# Side chains at the interface of a minibinder and an SCP2 domain

A methionine on one of the target's helices is the residue to keep your eye on, because two helices of the starting binder met over its flexible, greasy side chain. The target was an SCP2 domain-containing protein from Bacillaceae, and its partner was an 89-residue minibinder. Every structure and effect here was predicted, and nothing was measured.

Here is the target: MSVENAFQELQLKMNAQPEGIQRLNAVYQFNLNDDKVYQFAFHEGQVEMAEGEGKSPDCTLQLSDENVLKMIEGNFNTTMAYMTGKLKVKGDIGLALKLQSALEKYQ

And here is the starting design: SEEEKLLEELAALFHEVLVLKVKIADAKGDKKALKRIRKEVKKLSKKIDKKIKRAKKNQPRAARILRKQIRVLERVKRILEAEIEAALQ

Structure prediction before any mutation:
């Protein structure tokens, strides 16, 4: 499954069941393989996904395509990945934990 | 392995740091909650210091292999300590 398709599916699931994202109010940026960039903007129980850097991110996550697919599937240990360098975070790292917790609700 | 077990322990402590960072942000303006969180931060800080000291003494090769991870944990501990004090000032 491509990262773009996985992100599109995630956006649809979250907006259909917004109770799992009520605590998120931030712009997340994903920097992936081959300079691909996606943004998820969470606001008031809604999420908007877009390719590119159109918004100012509160939390930027740099990781591989394979690892972001694992994150969406719930097969990714965020804290271990950060400590081993598989995940780099710019901005508020507490937001990365919040995102991981929300993702667990949509597996 | 000895270094794999130490890495798992360091990651668990790092997770506890992140949980408290989120709690501080969520408790903005609630000084009673923030004072309780400060107690948790002090307890966690001592736990981290003890673990690192024991690892360097009892598992010096594993601690040397994981020196970057130990530095990461020490840094985020200091950030957490500064954040709770700033939230209570």
């Amino acid at each position: 499954m491509s990262v773009e398709n996985a992100f599109q599916e995630l956006q649809l699931k979250m907006n259909a069941q917004p109770e799992g994202i009520q605590r998120l109010n931030a712009v997340y940026q994903f920097n992936l393989n081959d300079d691909k960039v996606y943004q998820f903007a969470f606001h008031e129980g809604q999420v908007e996904m877009a390719e590119g850097e159109g918004k100012s991110p509160d939390c930027t996550l740099q990781l591989s395509d394979e690892n972001v697919l694992k994150m969406i599937e719930g097969n990714f240990n965020t804290t271990m990945a950060y400590m081993t360098g598989k995940l780099k975070v710019k901005g508020d790292i507490g937001l990365a934990l919040k995102l991981q917790s929300a993702l667990e609700k949509y597996q | 392995s000895e270094e794999e077990k130490l890495l798992e322990e360091l990651a668990a402590l790092f997770h506890e740091v992140l949980v408290l960072k989120v709690k501080i942000a969520d408790a903005k303006g609630d000084k009673k909650a923030l004072k309780r969180i400060r107690k948790e931060v002090k307890k966690l800080s001592k736990k981290i210091d003890k673990k690192i000291k024991r690892a360097k003494k009892n598992q010096p090769r594993a601690a040397r292999i994981l020196r970057k991870q130990i530095r990461v944990l020490e840094r985020v501990k200091r950030i957490l300590e500064a954040e709770i004090e700033a939230a209570l000032q």

Our methionine is target M83. From the binder's first helix, L7, A11, F14 and H15 covered a patch made of M83 and its neighbours T79, M80, Y82 and T84. Further along, binder L18 met target I93, V22 lay against G94 and K98, and D26 formed salt bridges with R23 and K98. From the binder's third helix, Q69 reached over to M83.

## Trial 1: A11V

Swapped into the starting design, A11V boosted predicted binding to the target. Alanine at this spot on the first helix had touched only target M80. Valine reached T79, M80 and M83, and binder V72 also settled against M83. Its two extra methyl groups probably filled spare room in a largely nonpolar patch. The swap was carried forward.

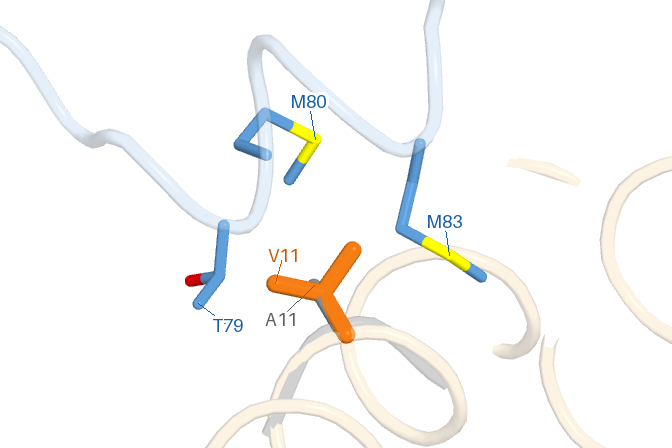
A11V beside target T79, M80 and M83, with the old side chain in gray, the new one in orange and target residues in blue. The close-ups each come from a single predicted structure, whose polar contacts are dashed; a bond that most other predictions lack is treated as absent in the text.

## Trial 2: Q69P

Applied to the best design so far, Q69P strongly disfavored binding in the prediction. The glutamine had rested on target M83 and hydrogen-bonded to its backbone. Proline, which cannot donate such a bond, only grazed it. Binder V22 also lost target G94, and V72 lost M83. Those losses may have mattered in this sequence, and glutamine stayed.

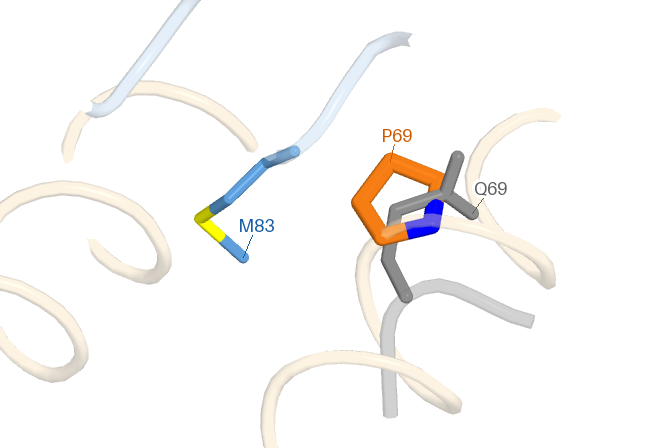
Q69P beside target M83.

## Trial 3: L10I/V11A

Relative to the best design so far, L10I/V11A made for a much poorer predicted binder. On the first helix, I10 leaned on target M83, which leucine had only brushed. Alanine at 11, however, gave up T79 and M83, and binder V72 left M83 as well. Undoing the first swap plausibly hurt, though we cannot separate out the isoleucine's share. Neither was kept.

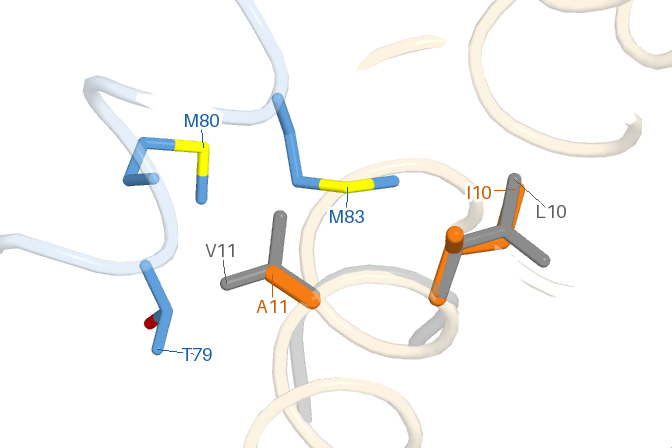
L10I/V11A with target T79, M80 and M83.

## Trial 4: K21R

Once in the best design so far, K21R sharply impaired modelled binding. This first-helix lysine had skimmed target D92, I93 and G94. Arginine made a salt bridge with D92, while binder L18 lost its contact with target L97. You might have expected a new charge pair to help, and the contacts do not readily explain so large a drop. Lysine remained.

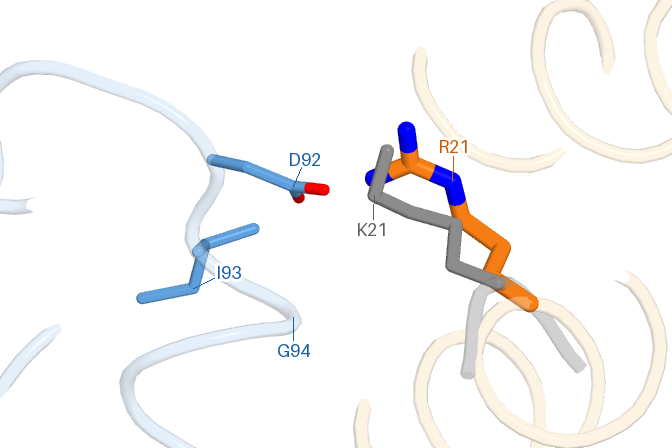
K21R near target D92, I93 and G94.

## Trial 5: Q69P/K77L

Applied together to the best design so far, Q69P/K77L favored predicted binding. Proline again gave up the hydrogen bond to target M83, and binder H15 and L18 both lost target L97. Position 77, also on the third helix, made no lasting target contact as either lysine or leucine.

Now recall trial 2, which differed from this variant only in lacking K77L. The leucine therefore made the difference, at least alongside proline. The contacts do not tell us why, although it may have altered the binder's own packing. Both swaps were carried forward.

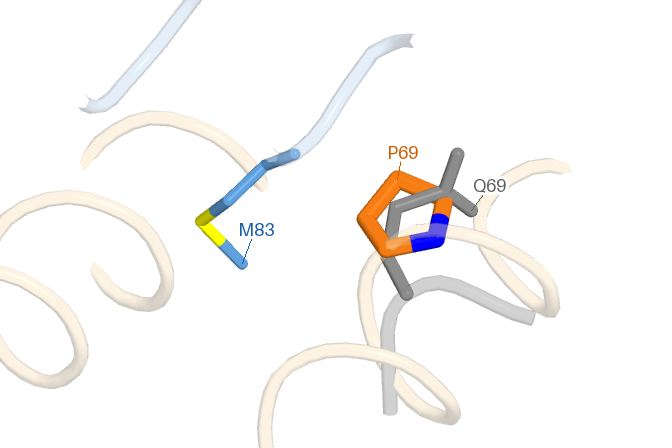
The Q69P swap of this pair, beside target M83.

## Trial 6: V11H/F14Q

Compared with the best design so far, V11H/F14Q gave a far poorer binder in the computation. Between them, valine and phenylalanine had covered target T79, M80, Y82 and M83. The binder now sat differently, with H11 hydrogen-bonded to target S101 and E104, and Q14 to T79 and Q100. These polar contacts apparently could not make up for the lost hydrophobic ones, and the pair was dropped.

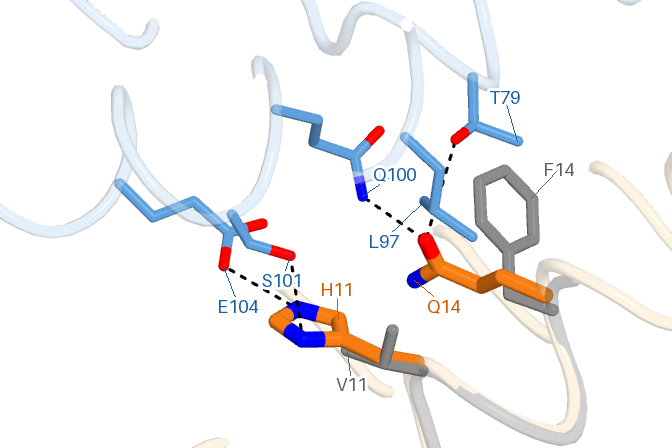
V11H/F14Q with target T79, L97, Q100, S101 and E104, the old binder laid onto the new pose.

## Trial 7: V11S/P69F

Swapped into the best design so far, V11S/P69F severely impaired predicted binding. Serine kept only target M80 of valine's partners. Phenylalanine at 69 lay on target M83 and T84, closer than proline had come, while binder V72 lost M83 and H15 regained L97. A small polar residue at 11, a bulky ring at 69 or both could have been responsible. Neither went forward.

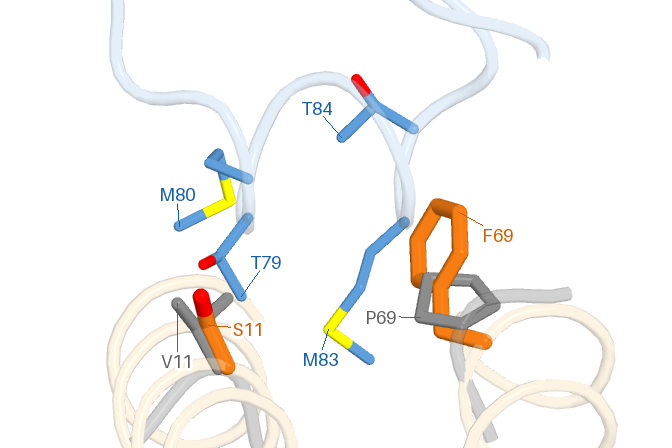
V11S/P69F with target T79, M80, M83 and T84.

## Trial 8: K21Y

Applied to the best design so far, K21Y was computed to disfavor binding heavily. By now the lysine had a salt bridge with target D92 and lay along I93. Tyrosine traded these for a hydrogen bond to D92 and contact with G94. Since arginine had also fared badly, charge alone seems insufficient, and lysine's slim, flexible chain may matter too. Lysine was retained.

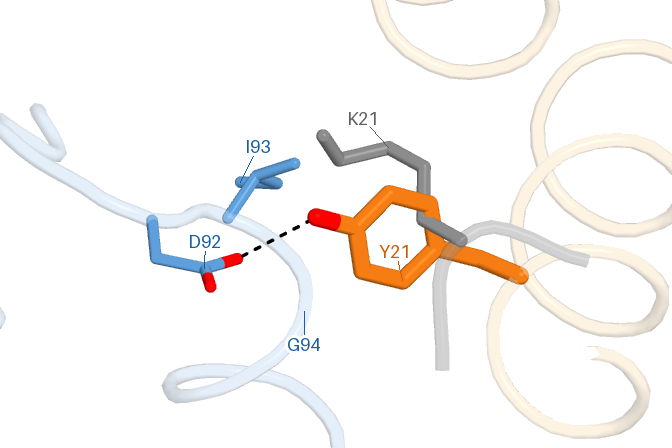
K21Y near target D92, I93 and G94.

## Trial 9: L7Q/F14A

Against the best design so far, L7Q/F14A produced a much weaker predicted binder. Glutamine at 7 still touched target M80, as leucine had. Alanine at 14 kept M83 but no longer reached T79 or Y82, and binder H15 picked up target L97. Both swaps removed hydrophobic surface, a likely cost that we cannot divide between them. Both were set aside.

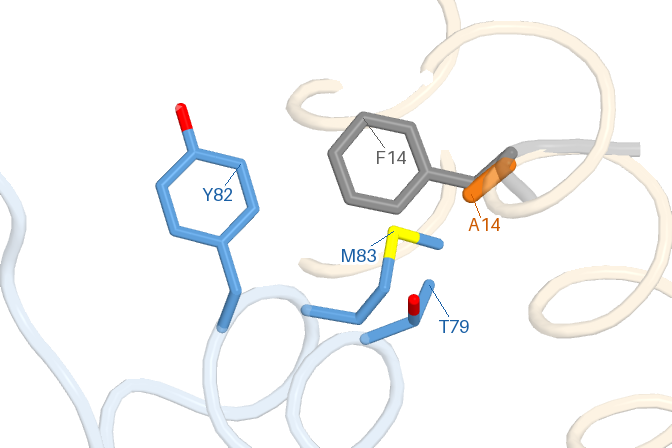
F14A with target T79, Y82 and M83.

## Trial 10: V11R

Introduced into the best design so far, V11R greatly impaired modelled binding. Valine had nestled among target T79, M80 and M83. With arginine, the binder could not be placed reliably, so we have no new contacts to trust. A long, charged side chain presumably had no comfortable home between the methionines. Valine stayed.

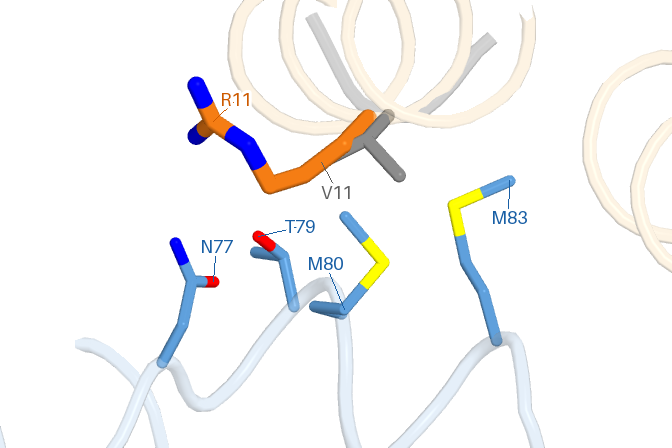
V11R with target N77, T79, M80 and M83.

## Trial 11: L10M

Applied to the best design so far, L10M was roughly neutral for predicted binding. Leucine had made only glancing contact with target M83, and methionine did the same. This position seemed to lie at the rim of the interface, where either nonpolar chain would serve. With no clear gain, leucine was kept.

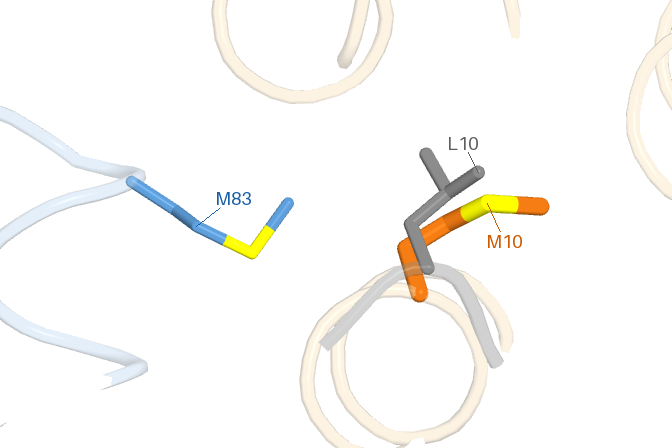
L10M beside target M83.

## Trial 12: P69Y

Relative to the best design so far, P69Y made the design a far poorer predicted binder. Where proline had hardly met target M83, tyrosine rested on both M83 and T84. Binder H15 also gained a hydrogen bond to target T79 and contact with L97. But binder V72 came away from Y82 and M83, echoing its loss with phenylalanine at 69. A ring here may have propped the third helix away from the target, so proline remained.

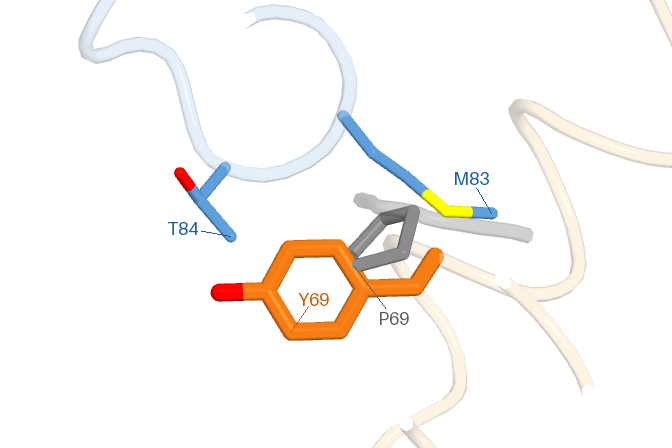
P69Y beside target M83 and T84.

## Trial 13: V22E/V76W

Swapped into the best design so far, V22E/V76W impaired computed binding. Valine at 22 had sat on target G94 and K98, whereas glutamate scarcely reached K98. On the third helix, tryptophan turned V76's faint contacts with target Y82 and I93 into close packing and hydrogen-bonded to Y82.

Elsewhere, binder L18 regained target L97, but K21 lost I93 and D26 lost its salt bridge to K98. The losses apparently outweighed the gains, though neither swap was tried alone. The pair was not kept.

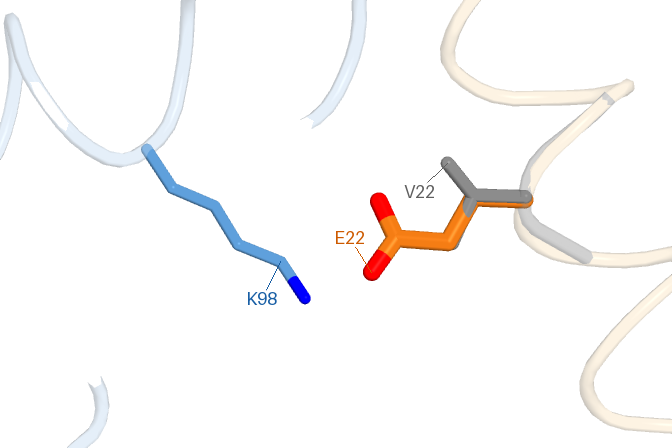
V22E beside target K98, the old binder laid onto the new pose.

## Trial 14: V72W

Applied to the best design so far, V72W strongly disfavored predicted binding. This third-helix valine had fitted against target Y82 and M83, and with tryptophan no dependable arrangement of the complex emerged. The simplest reading is that the double ring was too large for the space. Valine was retained.

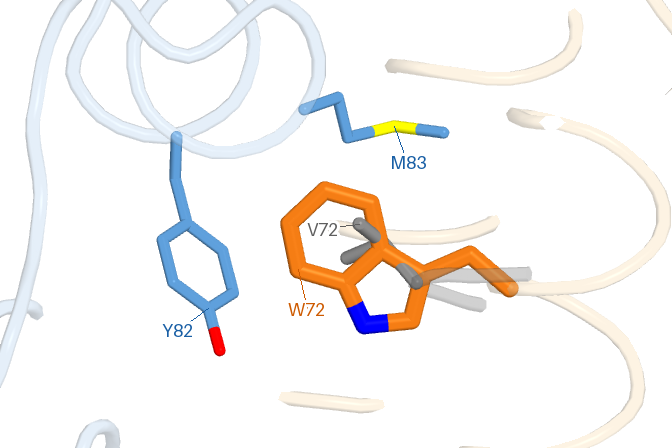
V72W with target Y82 and M83.

## Trial 15: F14L

Compared with the best design so far, F14L made a better predicted binder of the target. Leucine kept target T79 and M83 but let go of Y82. Binder L7 and L10 closed onto M83 and H15 reached L97, although V72 lost M83. A smaller side chain that was still hydrophobic may have let the first helix seat more snugly. The swap was carried forward.

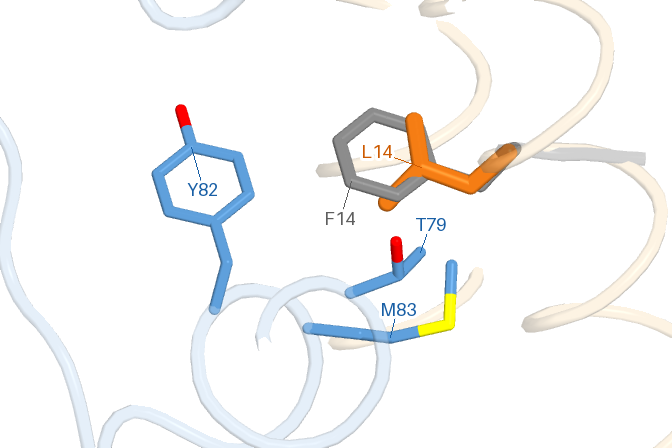
F14L with target T79, Y82 and M83.

## Trial 16: V22H

Placed in the best design so far, V22H badly impaired modelled binding. Histidine kept valine's contact with target G94 but lost K98. Binder H15 gained a hydrogen bond to target T79, yet the salt bridges from binder K21 to D92 and from binder D26 to R23 and K98 all disappeared. The larger ring probably disturbed the charge pairs on either side of it. Valine stayed.

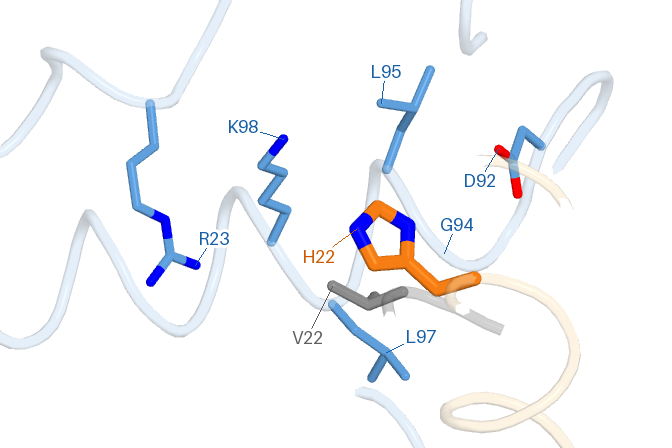
V22H among target R23, D92, G94, L95, L97 and K98.

## Trial 17: E8Q/P69N

Applied to the best design so far, E8Q/P69N was predicted to disfavor binding strongly. E8, on the first helix, had no steady partner on the target, while P69 now rested on target M83. The variant's placement was too uncertain for contacts to explain the result or to implicate either swap. Neither was kept.

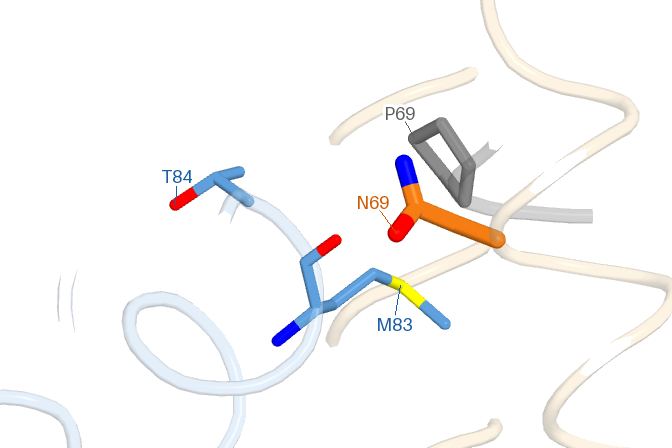
P69N beside target M83 and T84, the variant laid onto the earlier design's pose.

## What this target wants from a binder

The best design overall came from trial 15. It carried A11V/F14L/Q69P/K77L and ranked far above the start, with a confidently predicted interface.

Here is its sequence: SEEEKLLEELVALLHEVLVLKVKIADAKGDKKALKRIRKEVKKLSKKIDKKIKRAKKNQPRAARILRKPIRVLERVLRILEAEIEAALQ

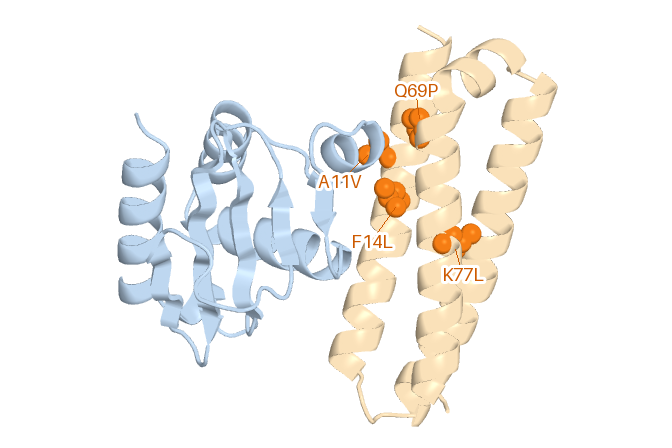
The whole final complex, with the target pale blue, the binder pale orange and side chains that differ from the start as orange spheres.

So what should you take away? The predictions favored medium-sized hydrophobic side chains around target T79, M80 and M83, supplied by binder L7, L10, V11 and L14. Valine beat alanine at 11, leucine beat phenylalanine at 14, and position 10 tolerated methionine. On the third helix, they favored compact residues, with V72 against target Y82 and P69 against M83. That proline came out ahead only together with L77, which made no steady target contact.

Further along the first helix, the favored design placed nonpolar L18 on target I93 and L97, H15 on L97, and a small valine at 22 on G94 and K98. Salt bridges flanked that valine, from binder K21 to target D92 and from binder D26 to target R23 and K98.

The predictions argued against rings at binder positions 22, 69 and 72, and against arginine or tyrosine at 21. They also disfavored every variant with a polar residue at 11 or 14, though most of those carried a second swap. Finally, avoid judging a side chain by its own new contacts, since several variants gained some, lost others nearby and were predicted to bind less well.